# An Antibody Fv Against a CinA Family Protein: Substitutions and Predicted Binding

The target is a CinA family protein from Treponema phagedenis.

Target sequence: MMTNAEKVFKALKRQNKMLITAESLTGGLIAEKITEISGASDVLWGAFVVYNPEAKQKLLGISSSFLKTYGIVSEETAKKMAENALKKIGDCNKKLAYAIGITGIAGPTGGTPDTPVGTVCIGIAEKAGDTIIVKTKIEVFSGSRNEIREKAAETALSLLSKYLTEKK

Starting Fv, VH and VL, each numbered sequentially from its first residue: VH: EVQLQQPGPVLVKPGASVRMSCKASGYIYPTPKSNWVKQSHGKSLEWIGIINLFIGDAKYNQKFKGKATLTVDTSSSTAYMELNSLTSEDSAVYYCTRSPPTDFGDFTMDYWGQGTSVTVSS VL: DVVLTQTPLSLPVNIGDQASISCKSTKSLLYGNGYNYLDWYLQKPGQSPQLLIYLASNRESGVPDRFSGSGSGTDFTLKISRVEAEDLGVYYCFQRVYTKTFGSGTKLEIK

Computed backbone of the complex, before any changes:
């Protein structure tokens, strides 16, 4: 059975398009899973690991006021991470069309009742001409810190795979 | 600061639906989340649900699933609540509220609209 | 399901009296991060509710220091050290660990 990374790889390869990731709690796991596949350079442009809030500001231009308003872990922030990863690269690569933004609480601490441990927000962005379309998803995963990080990366790849195959 | 504008009193017939708005005004930056609260005459307050004004997804108190539908117009940052299949038990004041952007990560309801009075009568 | 039971339901006072309102929860509101997610609201006659206390003991901006909140877990108290006329109305506790729920209310009124 194909992994979610393999499904994403094949779909991007068929479209002749590339992906960029903007990862927080996953620490690069999404990009890592793609790079396990021979030929990954055809589909993976690169990745931002924007773990600290300051990194989100400095590397992706997400203002401190935005993060205070919407929170570091939110669908709004996951959307902005994906959007700004694409915007940062601009038109220098015509194949770059997709981004994943992901932020969440891997635990074991850091949750609140409204944003418990295991909360993960995912943004899937696509360049559509001069605009960027973004879909978001929020999930609450159970498990240890590393189980949550793994589930987050797999879910992001699954969502992107479905997005890429549902384009009609 | 934030001013939450809700429409004035409405009188509706049983079985009908009503849709009410909640507009933030006097603000350059819209509030991130909006709650809805019901207050029946002589009764306590009931939390209905919350909607994310940026993304448009909503969460509901289970008691109000099927009765209330929360939506948002993200271009105007206007929140809406629709109540369907109205009965006399739906006669109440309905408040919209704000969950402020704070360093606490709090989703308190520190700012409230004036409420929309809904009266269901034949 | 969480139920917040307030006592008393009606609290007649004279201006200048101390007032104390209890809120009991059927489940602990002390979350794993060490905070109690219990807030207090006041609804003055003819007005919308206003936030007084959040996270059990923190006064909202602009709330006079005669208001204090205390308690942890399942038992919480709101105290008013010297009641003023502007303090009259209905007080509600509110929890947000579970499905958000208001208490039954306590009416603070003149004797």
């Amino acid at each position: 059975m194909m992994t979610n990374a393999e499904k994403v790889f094949k779909a991007l390869k068929r479209q002749n398009k590339m992906l960029i990731t903007a990862e927080s709690l996953t620490g690069g796991l999404i990009a890592e899973k793609i790079t396990e596949i021979s030929g990954a350079s055809d589909v993976l442009w690169g990745a931002f690991v924007v773990y600290n809030p300051e990194a989100k500001q400095k590397l992706l231009g997400i203002s401190s006021s935005f993060l205070k308003t919407y929170g570091i872990v939110s669908e709004e922030t996951a959307k902005k991470m994906a959007e700004n990863a694409l915007k940062k690269i601009g038109d220098c690569n015509k194949k770059l069309a997709y981004a994943i933004g992901i932020t969440g609480i891997a635990g074991p601490t850091g949750g609140t009742p409204d944003t418990p441990v295991g909360t993960v927000c995912i943004g899937i962005a696509e360049k559509a001409g001069d605009t960027i379309i973004v879909k978001t998803k929020i999930e609450v995963f159970s498990g240890s810190r590393n189980e949550i990080r793994e589930k987050a990366a797999e879910t992001a790849l699954s969502l992107l795979s479905k997005y890429l195959t549902e384009k009609k | 600061e934030v001013q939450l504008q809700q429409p004035g009193p409405v009188l509706v017939k049983p079985g009908a639906s009503v849709r009410m708005s909640c507009k933030a005004s006097g603000y350059i930056y819209p509030t991130p989340k909006s709650n809805w609260v019901k207050q029946s005459h002589g009764k306590s307050l009931e939390w209905i649900g919350i909607i994310n004004l940026f993304i448009g997804d909503a969460k509901y108190n289970q008691k109000f699933k099927g009765k209330a539908t929360l939506t948002v117009d993200t271009s105007s940052s206007t929140a809406y609540m629709e109540l369907n299949s109205l009965t006399s038990e739906d006669s109440a004041v309905y408040y919209c509220t704000r969950s402020p952007p704070t360093d606490f990560g709090d989703f308190t309801m520190d700012y409230w609209g004036q409420g929309t009075s809904v009266t269901v009568s034949s | 399901d969480v139920v917040l039971t307030q006592t008393p339901l009606s609290l007649p006072v004279n201006i200048g009296d101390q007032a104390s309102i209890s809120c009991k929860s059927t489940k602990s509101l002390l979350y794993g991060n060490g905070y109690n997610y219990l807030d207090w609201y006041l609804q003055k006659p003819g007005q919308s509710p206003q936030l007084l206390i959040y996270l059990a003991s923190n006064r909202e901006s602009g709330v006079p220091d005669r208001f204090s909140g205390s308690g942890s877990g399942t038992d919480f108290t709101l105290k008013i050290s010297r009641v003023e006329a502007e303090d009259l109305g209905v007080y509600y506790c509110f929890q947000r660990v579970y499905t958000k729920t208001f208490g039954s209310g306590t009416k603070l009124e003149i004797k």

All structures and binding outcomes here are computed, and only experiments could confirm them.

1. The first mutant carries one substitution in CDR-L1, VL Y31L, and is compared with the starting Fv, the first incumbent. It is predicted to bind much more weakly, so the incumbent stays. In the incumbent, the side chain of VL Tyr31 hydrogen-bonds to the backbone of the target's Thr112 and packs against the target's Thr112 and Pro113. The model does not place the mutant reliably, so Leu31 has no contacts to compare. Leucine is oily but has no hydroxyl, and the loss of that hydrogen bond probably contributes.

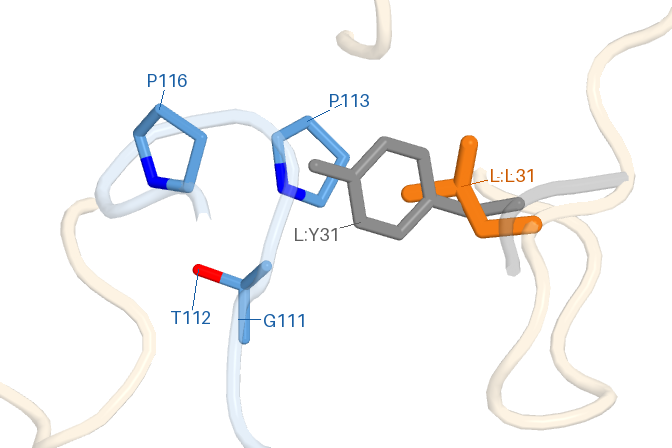
VL Y31L laid onto the earlier design's pose, near target residues Gly111, Thr112, Pro113 and Pro116, with the old side chain gray, the new one orange and the target blue. Throughout, dashed lines are the polar contacts of just the one model drawn; some don't hold up in repeat predictions, and the text doesn't count them.

2. Two substitutions come together in the next mutant: VH Y29T in CDR-H1 and VL Y31A in CDR-L1. The pair is expected to be a weaker binder than the incumbent, which is kept. VH Tyr29 has no lasting contact with the target, whereas VL Tyr31 holds the hydrogen bond and packing at Thr112 and Pro113 described above. No dependable position is modelled for either new residue. Alanine can supply neither the ring nor the hydroxyl of tyrosine, which may explain the loss, although the pair does not separate the two effects.

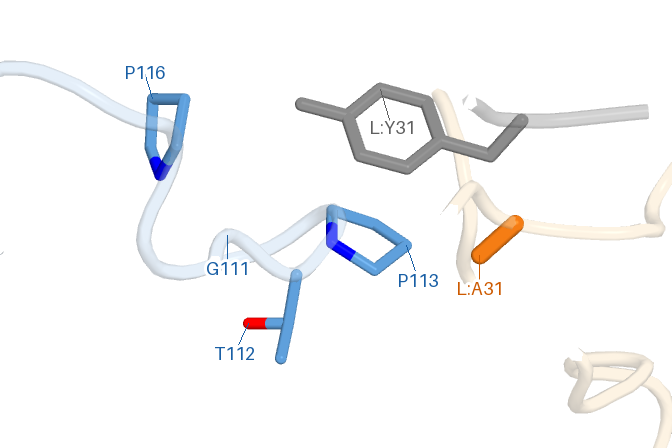
VL Y31A beside target residues Gly111, Thr112, Pro113 and Pro116.

3. Here VH F107S in CDR-H3 is joined by VL N33I in CDR-L1. This mutant is predicted to bind much more weakly, and the incumbent is unchanged. VH Phe107 packs against the target's Asp114, while VL Asn33 only grazes the target's Gly111 and Thr112. The mutant's pose is too uncertain to show what replaces these contacts. Serine offers far less surface than phenylalanine, and isoleucine gives up the polar group of asparagine; either change could be costly, and this mutant cannot say which matters more.

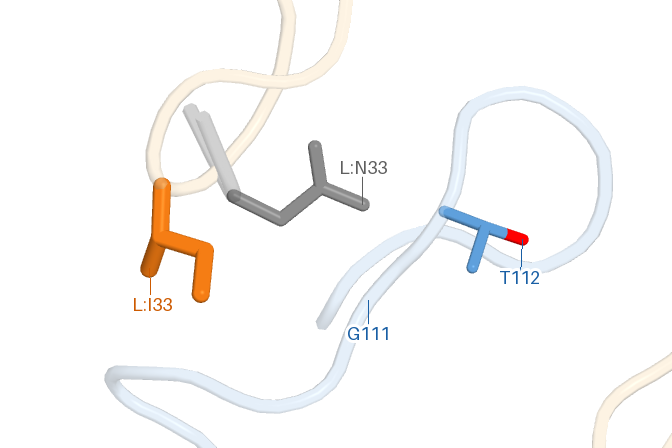
VL N33I laid onto the earlier design's pose, with target residues Gly111 and Thr112.

4. The next mutant combines VH N52D in CDR-H2 with VL Y37V in CDR-L1. Compared with the incumbent, it is expected to be a much weaker binder, and neither substitution is carried forward. VH Asn52 hydrogen-bonds to the target's Glu76, and VL Tyr37 packs on the target's Pro113. Neither replacement can be placed with confidence. Aspartate would set a negative charge near the negative Glu76, and valine is smaller than tyrosine and lacks its ring, so both changes are plausible contributors; their shares remain unknown.

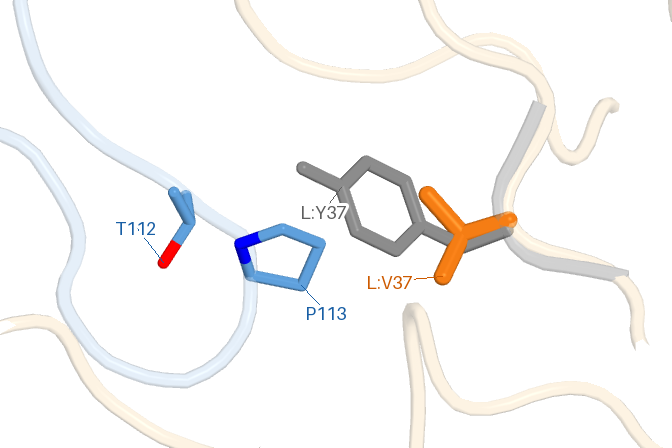
VL Y37V laid onto the earlier design's pose, with target residues Thr112 and Pro113.

5. A single substitution in CDR-H2, VH F54T, makes the next mutant. It is predicted to bind more tightly than the incumbent and takes its place. VH Phe54 packs against the target's Tyr70 and Glu76; Thr54 keeps only the contact with Glu76. Elsewhere, VH Phe107 loses its packing on the target's Asp114. The contact list therefore shrinks while the prediction improves, so contacts alone do not explain the gain. One possibility is that a small, polar side chain suits the neighborhood of a charged glutamate better than a large aromatic one.

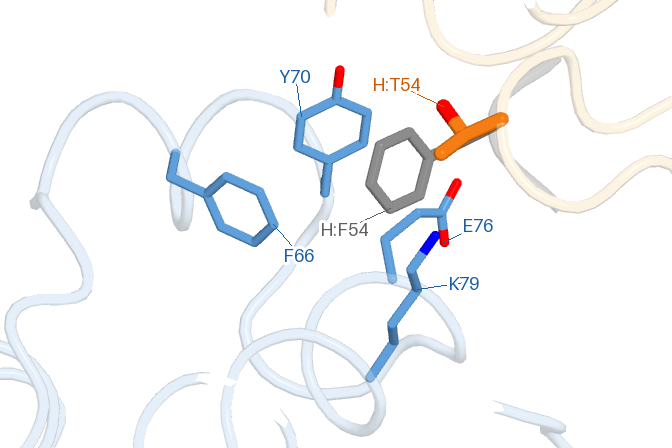
VH F54T beside target residues Phe66, Tyr70, Glu76 and Lys79.

6. With Thr54 now in place, the next mutant adds VH P101L in CDR-H3. It is predicted to bind much more tightly, and it becomes the incumbent. VH Pro101 packs against the target's Lys68 and Thr69, whereas Leu101 packs on Thr69 alone. VH Phe107 regains its packing on the target's Asp114. Leucine is a larger, more flexible nonpolar side chain than proline, which may let it settle better against the target's helix, but these modest changes in contact do not account for the size of the predicted gain.

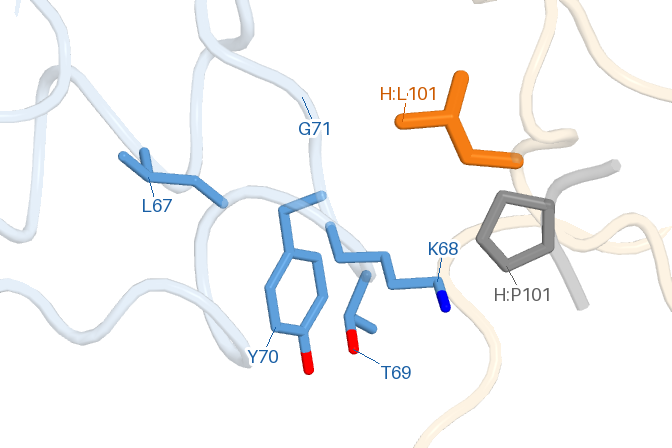
VH P101L beside target residues Leu67, Lys68, Thr69, Tyr70 and Gly71.

7. This mutant pairs VH I55S in CDR-H2 with VL Y37K in CDR-L1. It is expected to be a much weaker binder, leaving the incumbent in place. VH Ile55 packs against the target's Glu75 and Glu76, and VL Tyr37 packs on the target's Pro113. The model gives no trustworthy placement for the new side chains. Serine has little nonpolar surface with which to replace isoleucine, and lysine swaps an aromatic ring beside a proline for a charged chain. Both are reasonable explanations, but the two effects are not separated.

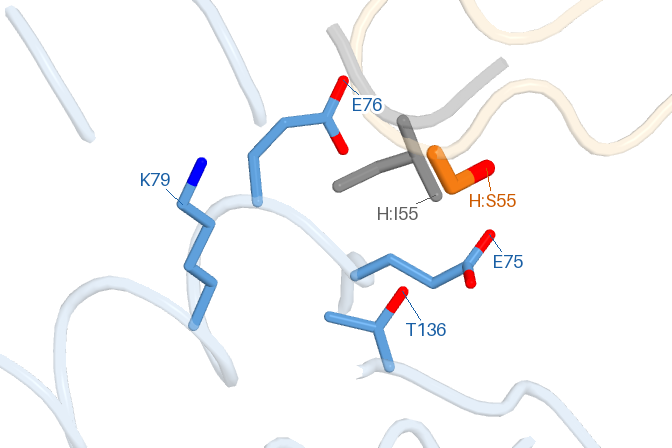
VH I55S laid onto the earlier design's pose, with target residues Glu75, Glu76, Lys79 and Thr136.

8. In CDR-H3, the single substitution VH D103E lengthens an acidic side chain without changing its charge. The mutant is predicted to bind much more weakly than the incumbent and is set aside. VH Asp103 makes only slight contact with the target's Lys68; Glu103 instead comes marginally close to the target's Thr112. Around it, VH Pro30 gains packing on Thr69, VH Leu101 gains packing on Tyr70, and the backbone of VH Asp106 hydrogen-bonds to Asp114, while VH Phe107 loses its packing on Asp114. Several contacts are gained, so the list does not explain the large loss. The extra length may simply fit this loop poorly.

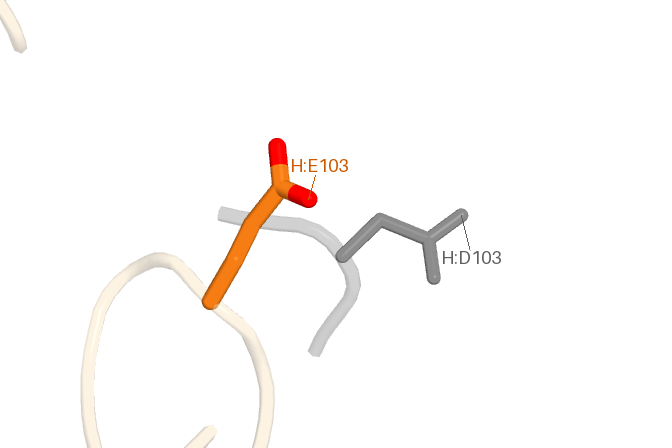
VH D103E, with the old binder laid onto the new pose and no target residue close enough to be drawn.

9. CDR-H2 changes again, this time through VH D57P alone. The mutant is predicted to bind more weakly, and Asp57 is retained. VH Asp57 sits close to the target's Glu75, an unfavorable pairing of like charges. Pro57 removes that charge but touches Glu75 only lightly. Relieving the repulsion might be expected to help, so the contacts do not explain why the mutant does worse; the rigidity of proline is one possible cause.

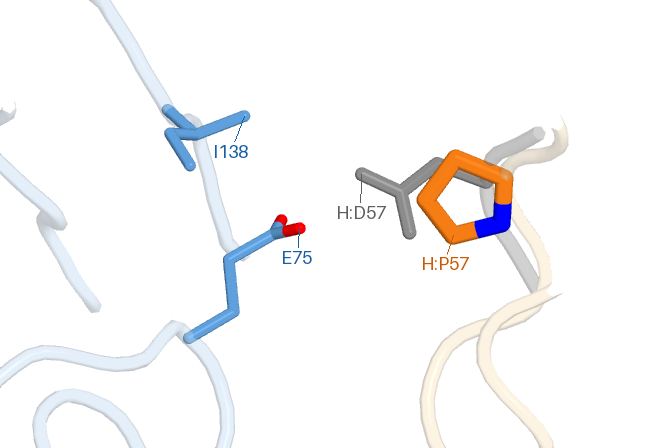
VH D57P beside target residues Glu75 and Ile138.

10. The same position receives a different residue in a mutant that combines VH D57R with VH Y29T in CDR-H1. It is expected to be a stronger binder than the incumbent, and both substitutions are carried forward. Residue 29 has no lasting contact with the target before or after. At position 57, the like charge near Glu75 gives way to a salt bridge: Arg57 pairs with Glu75, packs on Glu75 and Ile138, and hydrogen-bonds through its side chain to the backbone of the target's Thr136. Opposite charges offer a natural reason for the gain, though Y29T has not been tested apart from other changes.

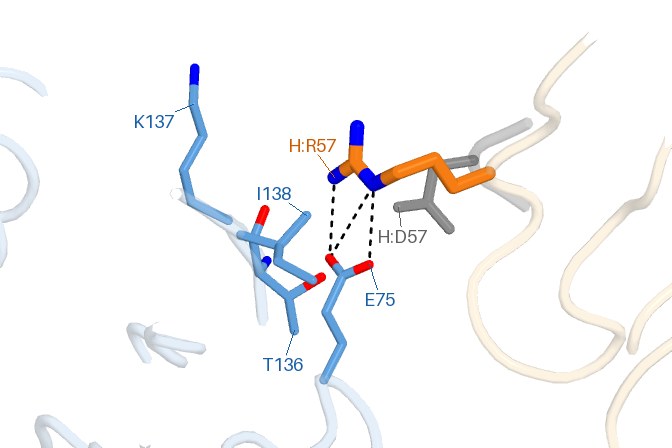
VH D57R beside target residues Glu75, Thr136, Lys137 and Ile138.

11. Next come VH P32F in CDR-H1 and VH R57H in CDR-H2. Together they are predicted to weaken binding greatly, so Pro32 and Arg57 remain. VH Pro32 packs on the target's Tyr70; Phe32 packs on both Tyr70 and Glu76. His57 keeps a hydrogen bond to Glu75 and packs against it, but the salt bridge, the packing on Ile138 and the hydrogen bond to the backbone of Thr136 all disappear. VH Thr54 gains packing on Tyr70 and a hydrogen bond to Glu76. Those gains evidently do not compensate in the prediction. Histidine is a weaker partner for an acid than fully charged arginine, but Phe32 may also contribute.

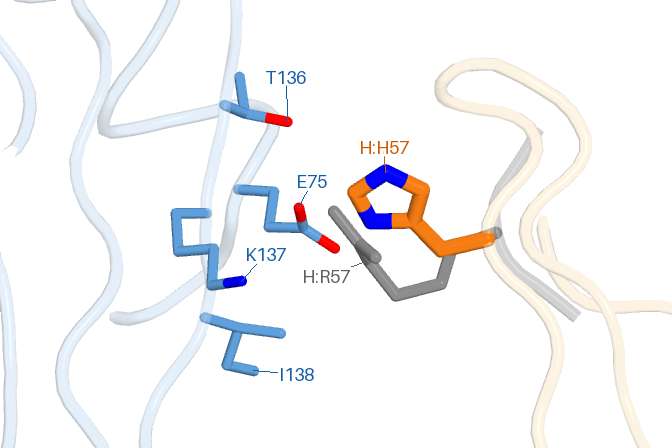
VH R57H beside target residues Glu75, Thr136, Lys137 and Ile138.

12. This mutant joins VH L101D in CDR-H3 to VL N33L in CDR-L1. It is expected to be a much weaker binder, and the incumbent stands. VH Leu101 packs on the target's Thr69, and the side chain of VL Asn33 now hydrogen-bonds to the backbone of the target's Gly111. The mutant has no reliable modelled pose. Aspartate puts a charge where a nonpolar side chain had packed, and leucine cannot make asparagine's hydrogen bond. Either loss could matter, and the pair leaves their weights open.

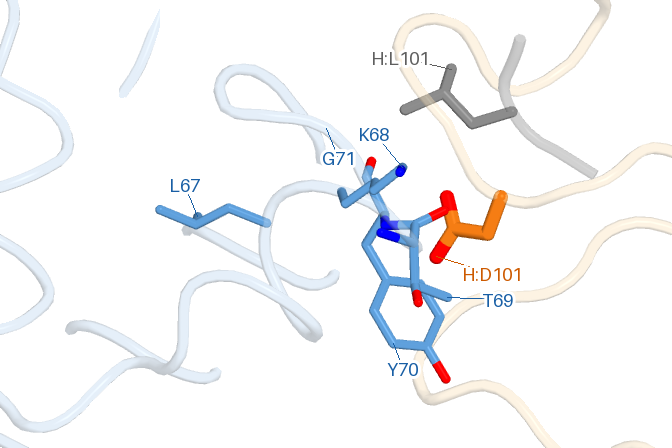
VH L101D laid onto the earlier design's pose, with target residues Leu67, Lys68, Thr69, Tyr70 and Gly71.

13. VH I55Y in CDR-H2 and VH F104M in CDR-H3 make up the next mutant. It is predicted to bind more weakly than the incumbent, which is retained. VH Ile55 packs on the target's Glu75 and Glu76; Tyr55 keeps both contacts and adds Thr136. VH Thr54 also gains a hydrogen bond to Glu76. VH Phe104 barely reaches the target's Thr112, and Met104 has no lasting contact. With more contacts gained than lost, the list does not explain the result, and the two substitutions cannot be judged separately.

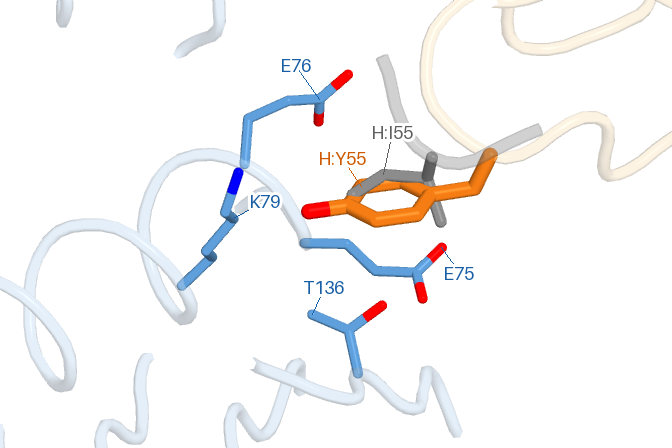
VH I55Y beside target residues Glu75, Glu76, Lys79 and Thr136.

14. Two CDR-H3 substitutions, VH F107W and VH D110L, are made together. The mutant is predicted to bind about as tightly as the incumbent, which therefore stays. VH Phe107 lies at the edge of contact with the target's Asp114, whereas Trp107 packs on both Tyr70 and Asp114. Residue 110 has no lasting contact in either form. The larger aromatic ring reaches more of the target, but the added contact brings no predicted advantage for the pair.

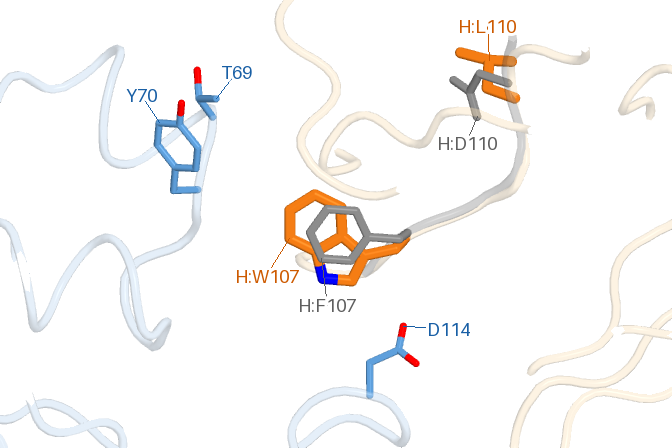
VH F107W and D110L beside target residues Thr69, Tyr70 and Asp114.

The best design overall is thus the Fv carrying VH Y29T, F54T, D57R and P101L, with VL unchanged. It is predicted to bind much more tightly than the starting Fv.

Final Fv, VH and VL: VH: EVQLQQPGPVLVKPGASVRMSCKASGYITPTPKSNWVKQSHGKSLEWIGIINLTIGRAKYNQKFKGKATLTVDTSSSTAYMELNSLTSEDSAVYYCTRSPLTDFGDFTMDYWGQGTSVTVSS VL: DVVLTQTPLSLPVNIGDQASISCKSTKSLLYGNGYNYLDWYLQKPGQSPQLLIYLASNRESGVPDRFSGSGSGTDFTLKISRVEAEDLGVYYCFQRVYTKTFGSGTKLEIK

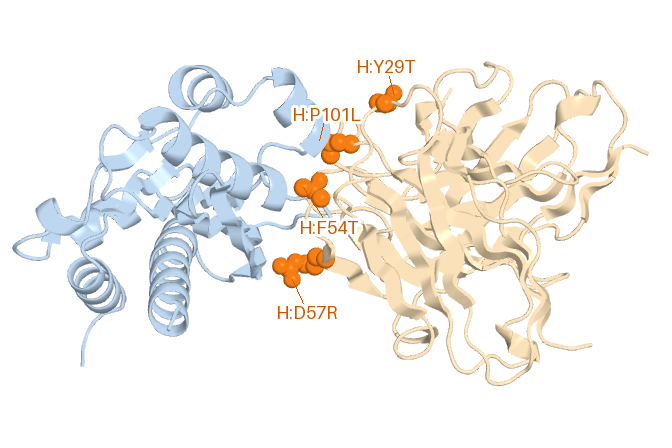
The whole final complex, with the target pale blue, the binder pale orange and the side chains that differ from the start shown as orange spheres.

What this target wants from a binder, as far as the predictions show, is a different chemistry at each part of its surface. Beside the acidic Glu75, they favor a positive charge at VH position 57: arginine appears in the improved design, while aspartate, proline and, in a paired mutant, histidine all fare worse. Near Glu76, they favor small, polar Thr54 over phenylalanine, and Asn52 is best left uncharged, though N52D was tested only in a pair. Ile55 supplies nonpolar packing on both glutamates; serine and tyrosine there each belong to weaker pairs.

Against Thr69, the predictions favor leucine at VH position 101 over proline, and probably over aspartate. Pro32 packs on Tyr70 and is worth keeping, although its replacement by phenylalanine was never isolated. Asp103 should not be lengthened to glutamate, even though the contacts do not show why. At VH position 107, an aromatic residue looks the safer choice: the pair containing tryptophan holds level, and the pair containing serine falls sharply.

On the light chain, the clearest lesson is to keep Tyr31, which combines a ring with a hydrogen bond to the backbone of Thr112. Asn33, hydrogen-bonded to the backbone of Gly111, and Tyr37, packed on Pro113, also appear worth preserving, with the caution that their substitutions always came with others. The predictions advise against new negative charge near the two glutamates, against oily replacements for side chains that hydrogen-bond to the target's 111–112 loop, and against judging a substitution by its number of contacts alone.